Mutating an antibody Fv against HDC06929

The target is HDC06929 from Drosophilinae: MFPDLPQKPPRTLRYVEKAFDLVKSKKHVRDVVILNESGHPVMSTMDREDAVQFSGPFQAIRGRLERGMSKIDPTDELLMLRIRTRTNEVLLVPDSKITLLVVQNAHDYFEK

The starting Fv, numbered sequentially along each chain: VH: EVTLKESGPALVKPTQTLTLTCTFSGFPLSIKEKNVGWIRQPPGKALEWLANIYTKGSKDYNPSLKNRLTISKDTSKNQVVLTMTNMDPVDTATYYCARVRMSGLSVWGQGTMVTVSS VL: DIQMTQSPSSLSASVGDRVTITCLASEDINKYLAWYQQKPGKAPKLLIYAASTLQSGVPSRFSGSGSGTDYTLTISSLQPEDFATYYCQQKSNRLYTFGGGTKVEIK

Folding the sequences together gives this model.
Amino acid sequence: MFPDLPQKPPRTLRYVEKAFDLVKSKKHVRDVVILNESGHPVMSTMDREDAVQFSGPFQAIRGRLERGMSKIDPTDELLMLRIRTRTNEVLLVPDSKITLLVVQNAHDYFEK
Amino acid sequence: EVTLKESGPALVKPTQTLTLTCTFSGFPLSIKEKNVGWIRQPPGKALEWLANIYTKGSKDYNPSLKNRLTISKDTSKNQVVLTMTNMDPVDTATYYCARVRMSGLSVWGQGTMVTVSS
Amino acid sequence: DIQMTQSPSSLSASVGDRVTITCLASEDINKYLAWYQQKPGKAPKLLIYAASTLQSGVPSRFSGSGSGTDYTLTISSLQPEDFATYYCQQKSNRLYTFGGGTKVEIK
Repeated sequence: MFPDLPQKPPRTLRYVEKAFDLVKSKKHVRDVVILNESGHPVMSTMDREDAVQFSGPFQAIRGRLERGMSKIDPTDELLMLRIRTRTNEVLLVPDSKITLLVVQNAHDYFEK
Repeated sequence: EVTLKESGPALVKPTQTLTLTCTFSGFPLSIKEKNVGWIRQPPGKALEWLANIYTKGSKDYNPSLKNRLTISKDTSKNQVVLTMTNMDPVDTATYYCARVRMSGLSVWGQGTMVTVSS
Repeated sequence: DIQMTQSPSSLSASVGDRVTITCLASEDINKYLAWYQQKPGKAPKLLIYAASTLQSGVPSRFSGSGSGTDYTLTISSLQPEDFATYYCQQKSNRLYTFGGGTKVEIK
């Protein structure tokens, strides 16, 4: 007899909205942008013009990284890109058909 | 270029609810993809940020006022609406709406004076 | 909440003077600070963002500097149109706070 396992809930618009609000609520987070498959902002704490201008360079870096990683190991997958500067961090998290982009404080208690 | 204009009552009695409207005009007209904030200034006093509303209706409120504030977008009318409950004479201020950019509050309305008195 | 302490609350100066206004944050705001100018009866106008970047159309006599918790607005040579009240504002998070303002008056 094989027991029924709970199925993962589908990613709904409401699920994505709750994730956006949760990330936005963290005190070290300055901005949050969710991008669709085309790289367009669909949820953002930035004005759309700002979100487009800000996300463009990171989407370009992601594309180069994913192509490069595929040549090294085509079974691997980029889960997160973390860019740390003197004043902030930018996290880029691909998730299915969306991309989460977070601008946060450069402070990191877990590594110090 | 985009302009903003506040509208609402000039006089409100204590305990009443204030409703203010910010209307976008200019090109492009759509507020759908623009972030809007509300700021107030009591006569002779400093600026106080009240609330922001973002492109898909996500919001942030001044924590000290959040239980009294509601911000919403009406994209069909190209408007942002601020509601503030339980008005008190200390809430007498000029109320501004402004466009919220990464640079800051880049474009401001002219402001509307709201007096709270019996 | 991030508290912004602005000083002085007022100052008197003559045309041509160098004016310095200071803003202290209660915690590190990593240069996420804006400066606004407000003339009597008018809405504020954005002058400087990201601590030191001039908004388009702002005269070069205005400058901003600072990092961490300490920030400064400087007017290198005060002009008659610069008599106004100046506000700093942090945007290190989305819960904006303003300084108390600095009124710059003619001596």

All structures and outcomes here are computed rather than measured, with effects on binding predicted from modelled interfaces.

The first variant, VH S58Y, is predicted to bind worse than the starting design. In CDR-H2, S58 rests against target F20 and hydrogen bonds to target D21, both in a helix. The tyrosine variant cannot be placed reliably, but its ring is plausibly too bulky for a spot that suits a small hydroxyl group.

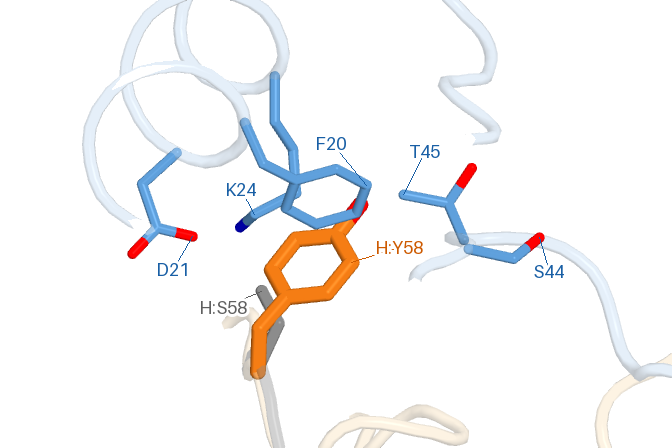
VH S58Y laid onto the earlier design's pose, with the old side chain gray, the new one orange and target F20, D21, K24, S44 and T45 blue. Each close-up shows one of several predicted models, with close polar atoms joined by dashes; the discussion ignores those that don't recur across predictions.

With VH K34N in CDR-H1, predicted affinity decreases sharply. The lysine only grazes target D47, and the asparagine variant has no trustworthy structure, so the contacts do not explain a loss this large.

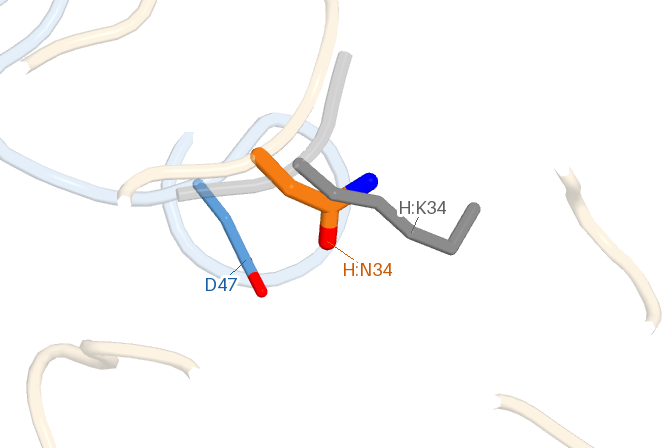
VH K34N beside target D47.

VH R101F scores far below the starting design. This CDR-H3 arginine lies against target D47 and D50 and forms salt bridges with E49 and D50. Where phenylalanine would sit is uncertain, but it brings no positive charge to this acidic patch, which probably accounts for the drop.

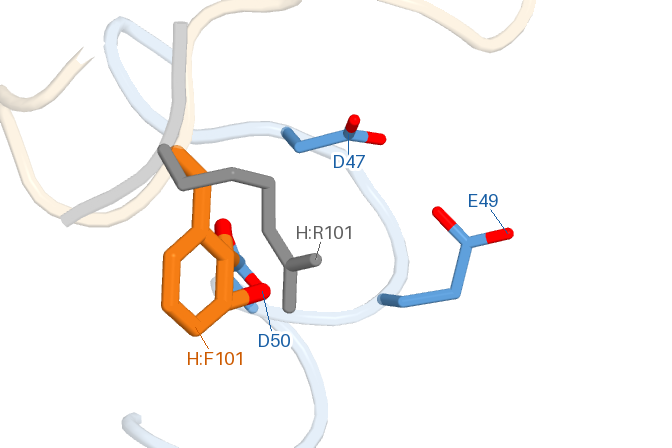
VH R101F with target D47, E49 and D50.

Computed binding also goes down steeply with VH R101L. No dependable pose emerges, though leucine could at most mimic the hydrocarbon stem of arginine, without its salt bridges. The trouble therefore seems to extend beyond the shape of an aromatic ring.

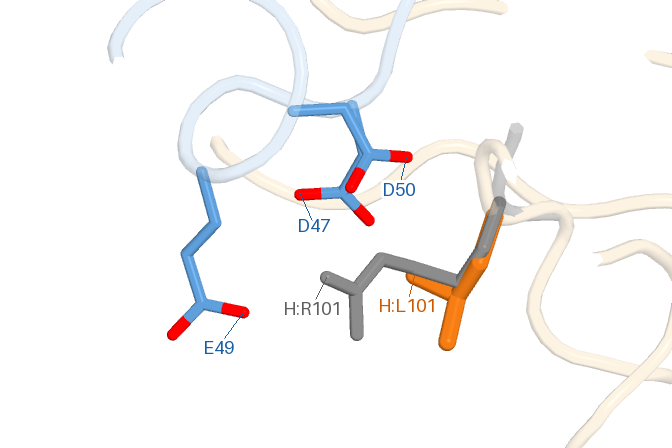
VH R101L laid onto the earlier design's pose, near target D47, E49 and D50.

VH R99N, also in CDR-H3, leaves predicted affinity about the same. Salt bridges to target D47 and E49 give way to a hydrogen bond with D47, and the backbone of VH N35 gains a hydrogen bond to that same aspartate. Neutral polar contacts appear able to replace charge here, but the mutation is not kept.

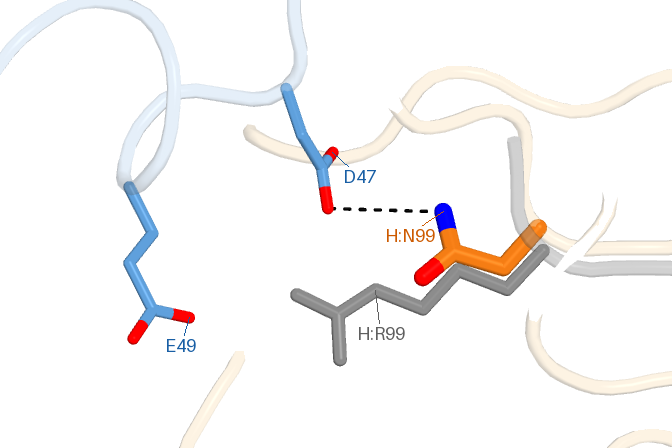
VH R99N with target D47 and E49.

VH R101Y is expected to hurt binding greatly. Tyrosine offers a hydroxyl but cannot reproduce the salt bridges to target E49 and D50, and its placement is unresolved. Together with phenylalanine and leucine, it suggests that this position depends on the charge and reach of arginine.

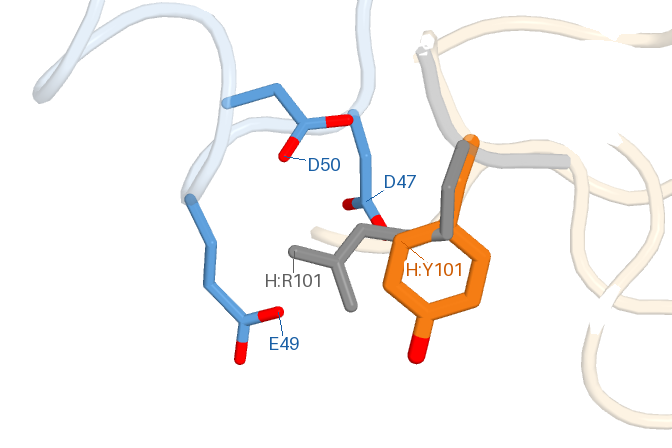
VH R101Y with target D47, E49 and D50.

The CDR-H2 variant VH Y54W scores below the starting design. Y54 presses against T45 in a target loop. The larger tryptophan may fit that surface less well, although there is no reliable pose to confirm it.

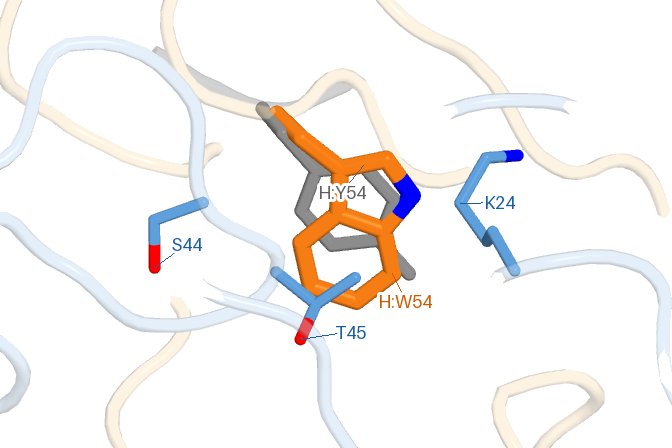
VH Y54W near target K24, S44 and T45.

Predicted affinity decreases with VH M102V. In CDR-H3, methionine lies across target M46, D50 and F54 while its backbone hydrogen bonds to D50. The valine variant's geometry is uncertain, but a short, purely nonpolar side chain may lose some of that packing and offer the nearby aspartate nothing in return.

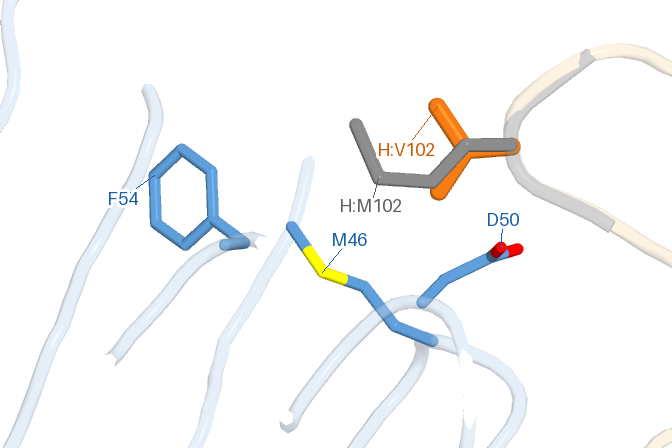
VH M102V with target M46, D50 and F54.

VH K34V is predicted to bind far better than the starting design and becomes the running best. Valine packs against target D47, which lysine hardly reaches. VH L29 also comes to rest on target E49 and the VH N35 backbone bonds to D47, although VH E33 loses its salt bridge to target R48. Since asparagine is expected to hurt here, simply removing lysine is not enough. A compact, branched, nonpolar residue probably seats CDR-H1 better.

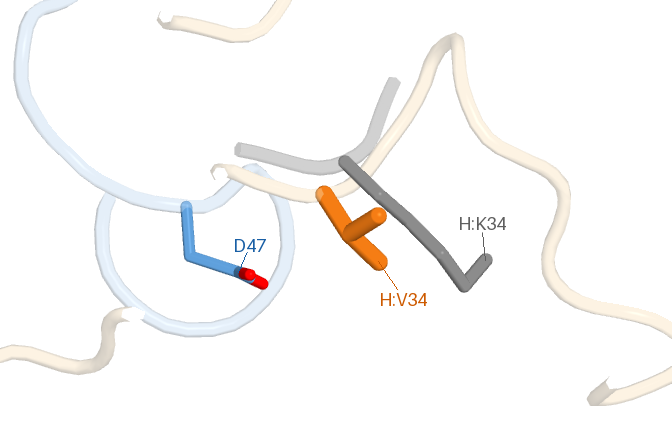
VH K34V beside target D47.

Adding VH K56G makes computed binding go up, and this mutation is carried forward too. The CDR-H2 lysine leans on target V42, whereas glycine only brushes V42 and M43. The gains lie elsewhere: VH T55 forms a backbone-to-backbone hydrogen bond with target S44, VH N35 bonds to the backbone of target M46, and VH E33 recovers its salt bridge. The flexibility of glycine may let the loop settle against the target strand.

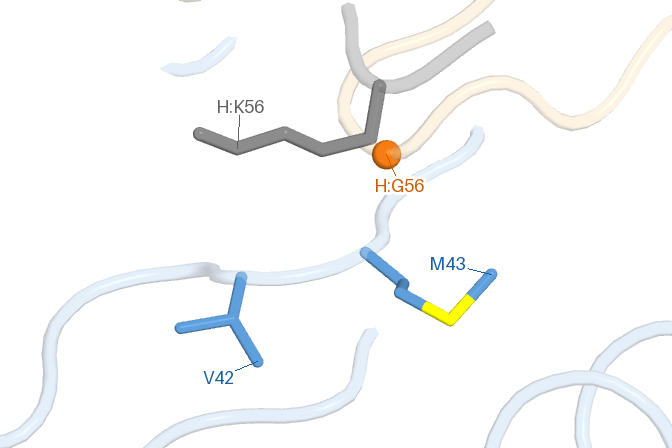
VH K56G with target V42 and M43.

VH Y54L scores below the running best. Leucine still contacts target T45, but hydrogen bonds from VH N35 to target M46 and from VL N30 to target T87 disappear. VH T55 now bonds to target S44 through its side chain instead of its backbone, and VH N35 gains packing against target D47. With tryptophan also disfavored, tyrosine seems the best shape of those tried for keeping its neighbors aligned.

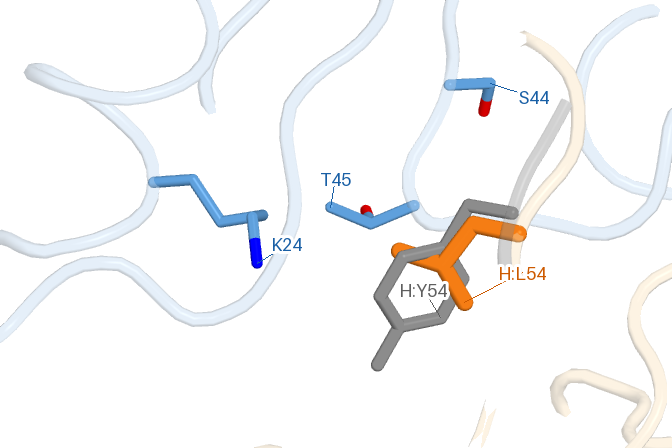
VH Y54L near target K24, S44 and T45.

With VH T55L, predicted affinity increases, giving a new running best. Threonine contributes only its backbone hydrogen bond to target S44. Leucine preserves that bond and adds packing against target P41, V42, M43 and R48, while VH V34 firms up its contact with target D47. The likely benefit is that a larger hydrophobic side chain covers a mostly nonpolar patch.

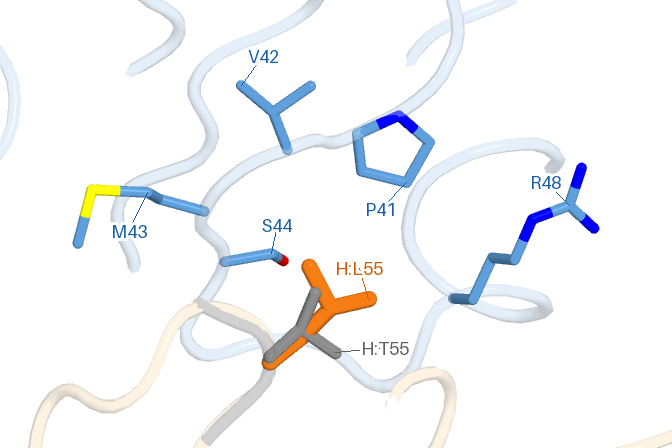
VH T55L among target P41, V42, M43, S44 and R48.

VL Y32V, in CDR-L1, scores about level with the running best and is not adopted. Valine keeps the packing against target R30 but gives up tyrosine's hydrogen bonds to R30 and N88. Bonds from VH N35 to target D47 and from VL R94 to the R30 backbone also vanish. These bonds may add little net benefit, as often happens when water can satisfy the same groups.

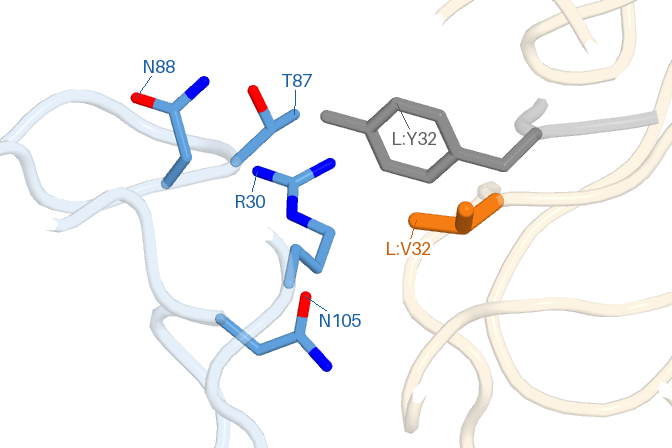
VL Y32V with target R30, T87, N88 and N105.

Computed binding is essentially unchanged by VH R99H, so arginine stays. Like asparagine, histidine replaces the salt bridges to target D47 and E49 with a hydrogen bond to D47. This supports the inference that a polar partner for D47 is sufficient here.

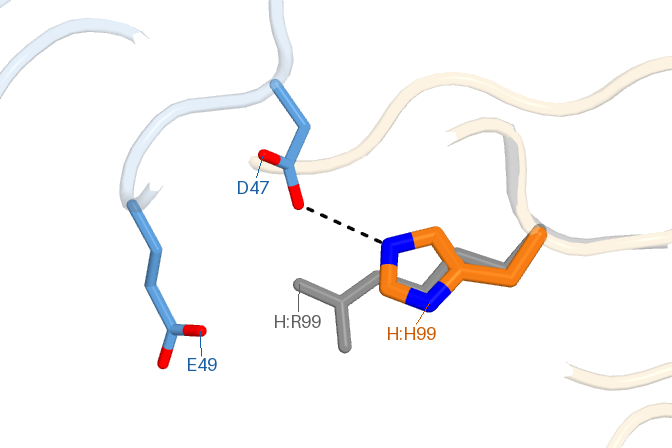
VH R99H with target D47 and E49.

VH M102T is expected neither to help nor to hurt, and methionine is retained. Threonine loses contact with target F54 but keeps the packing against M46 and D50 and the backbone bond to D50. It adds a side-chain hydrogen bond to D50, and VL N30 bonds to the backbone of target T87. Because the similarly sized valine scores below methionine, the hydroxyl may be what compensates, although valine is tested in an earlier design.

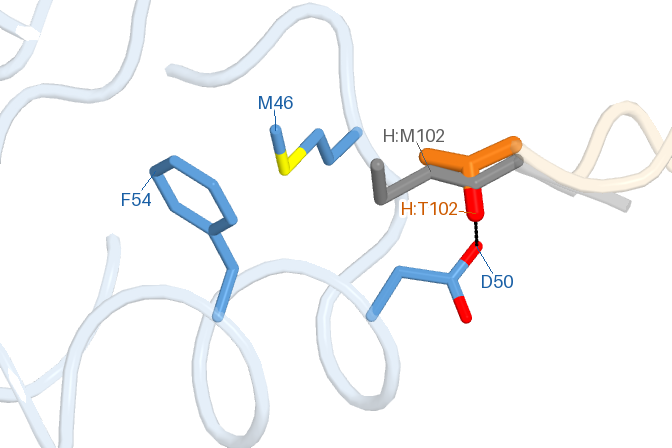
VH M102T with target M46, D50 and F54.

The best design overall carries VH K34V/T55L/K56G. Its interface is modelled with confidence, and it is predicted to bind far better than the starting Fv.

Its sequence is: VH: EVTLKESGPALVKPTQTLTLTCTFSGFPLSIKEVNVGWIRQPPGKALEWLANIYLGGSKDYNPSLKNRLTISKDTSKNQVVLTMTNMDPVDTATYYCARVRMSGLSVWGQGTMVTVSS VL: DIQMTQSPSSLSASVGDRVTITCLASEDINKYLAWYQQKPGKAPKLLIYAASTLQSGVPSRFSGSGSGTDYTLTISSLQPEDFATYYCQQKSNRLYTFGGGTKVEIK

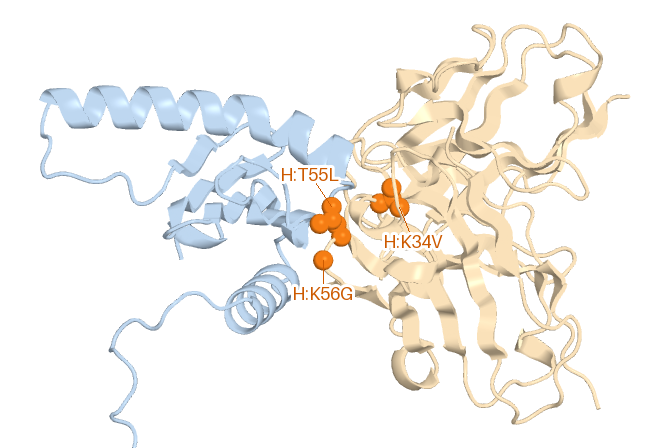
The final complex, with the target pale blue, the binder pale orange and the changes VH K34V/T55L/K56G as orange spheres.

Against this target, the predictions favor a binder that meets the acidic patch of D47, E49 and D50 with arginine at VH 101 and a compact valine at VH 34. Along target P41 to T45, they favor a CDR-H2 with tyrosine at VH 54, hydrophobic leucine at VH 55 and glycine at VH 56, which appears to allow backbone pairing with target S44. A small polar serine at VH 58 suits the target helix at F20 and D21.

Other positions are more forgiving. VH 99 accepts arginine, asparagine or histidine as a partner for target D47, VH 102 takes either long methionine or hydrogen-bonding threonine, and VL 32 tolerates valine. The changes to avoid, as predicted, are above all uncharged aromatic or aliphatic residues at VH 101 and asparagine at VH 34, followed by tyrosine at VH 58, tryptophan or leucine at VH 54, and valine at VH 102.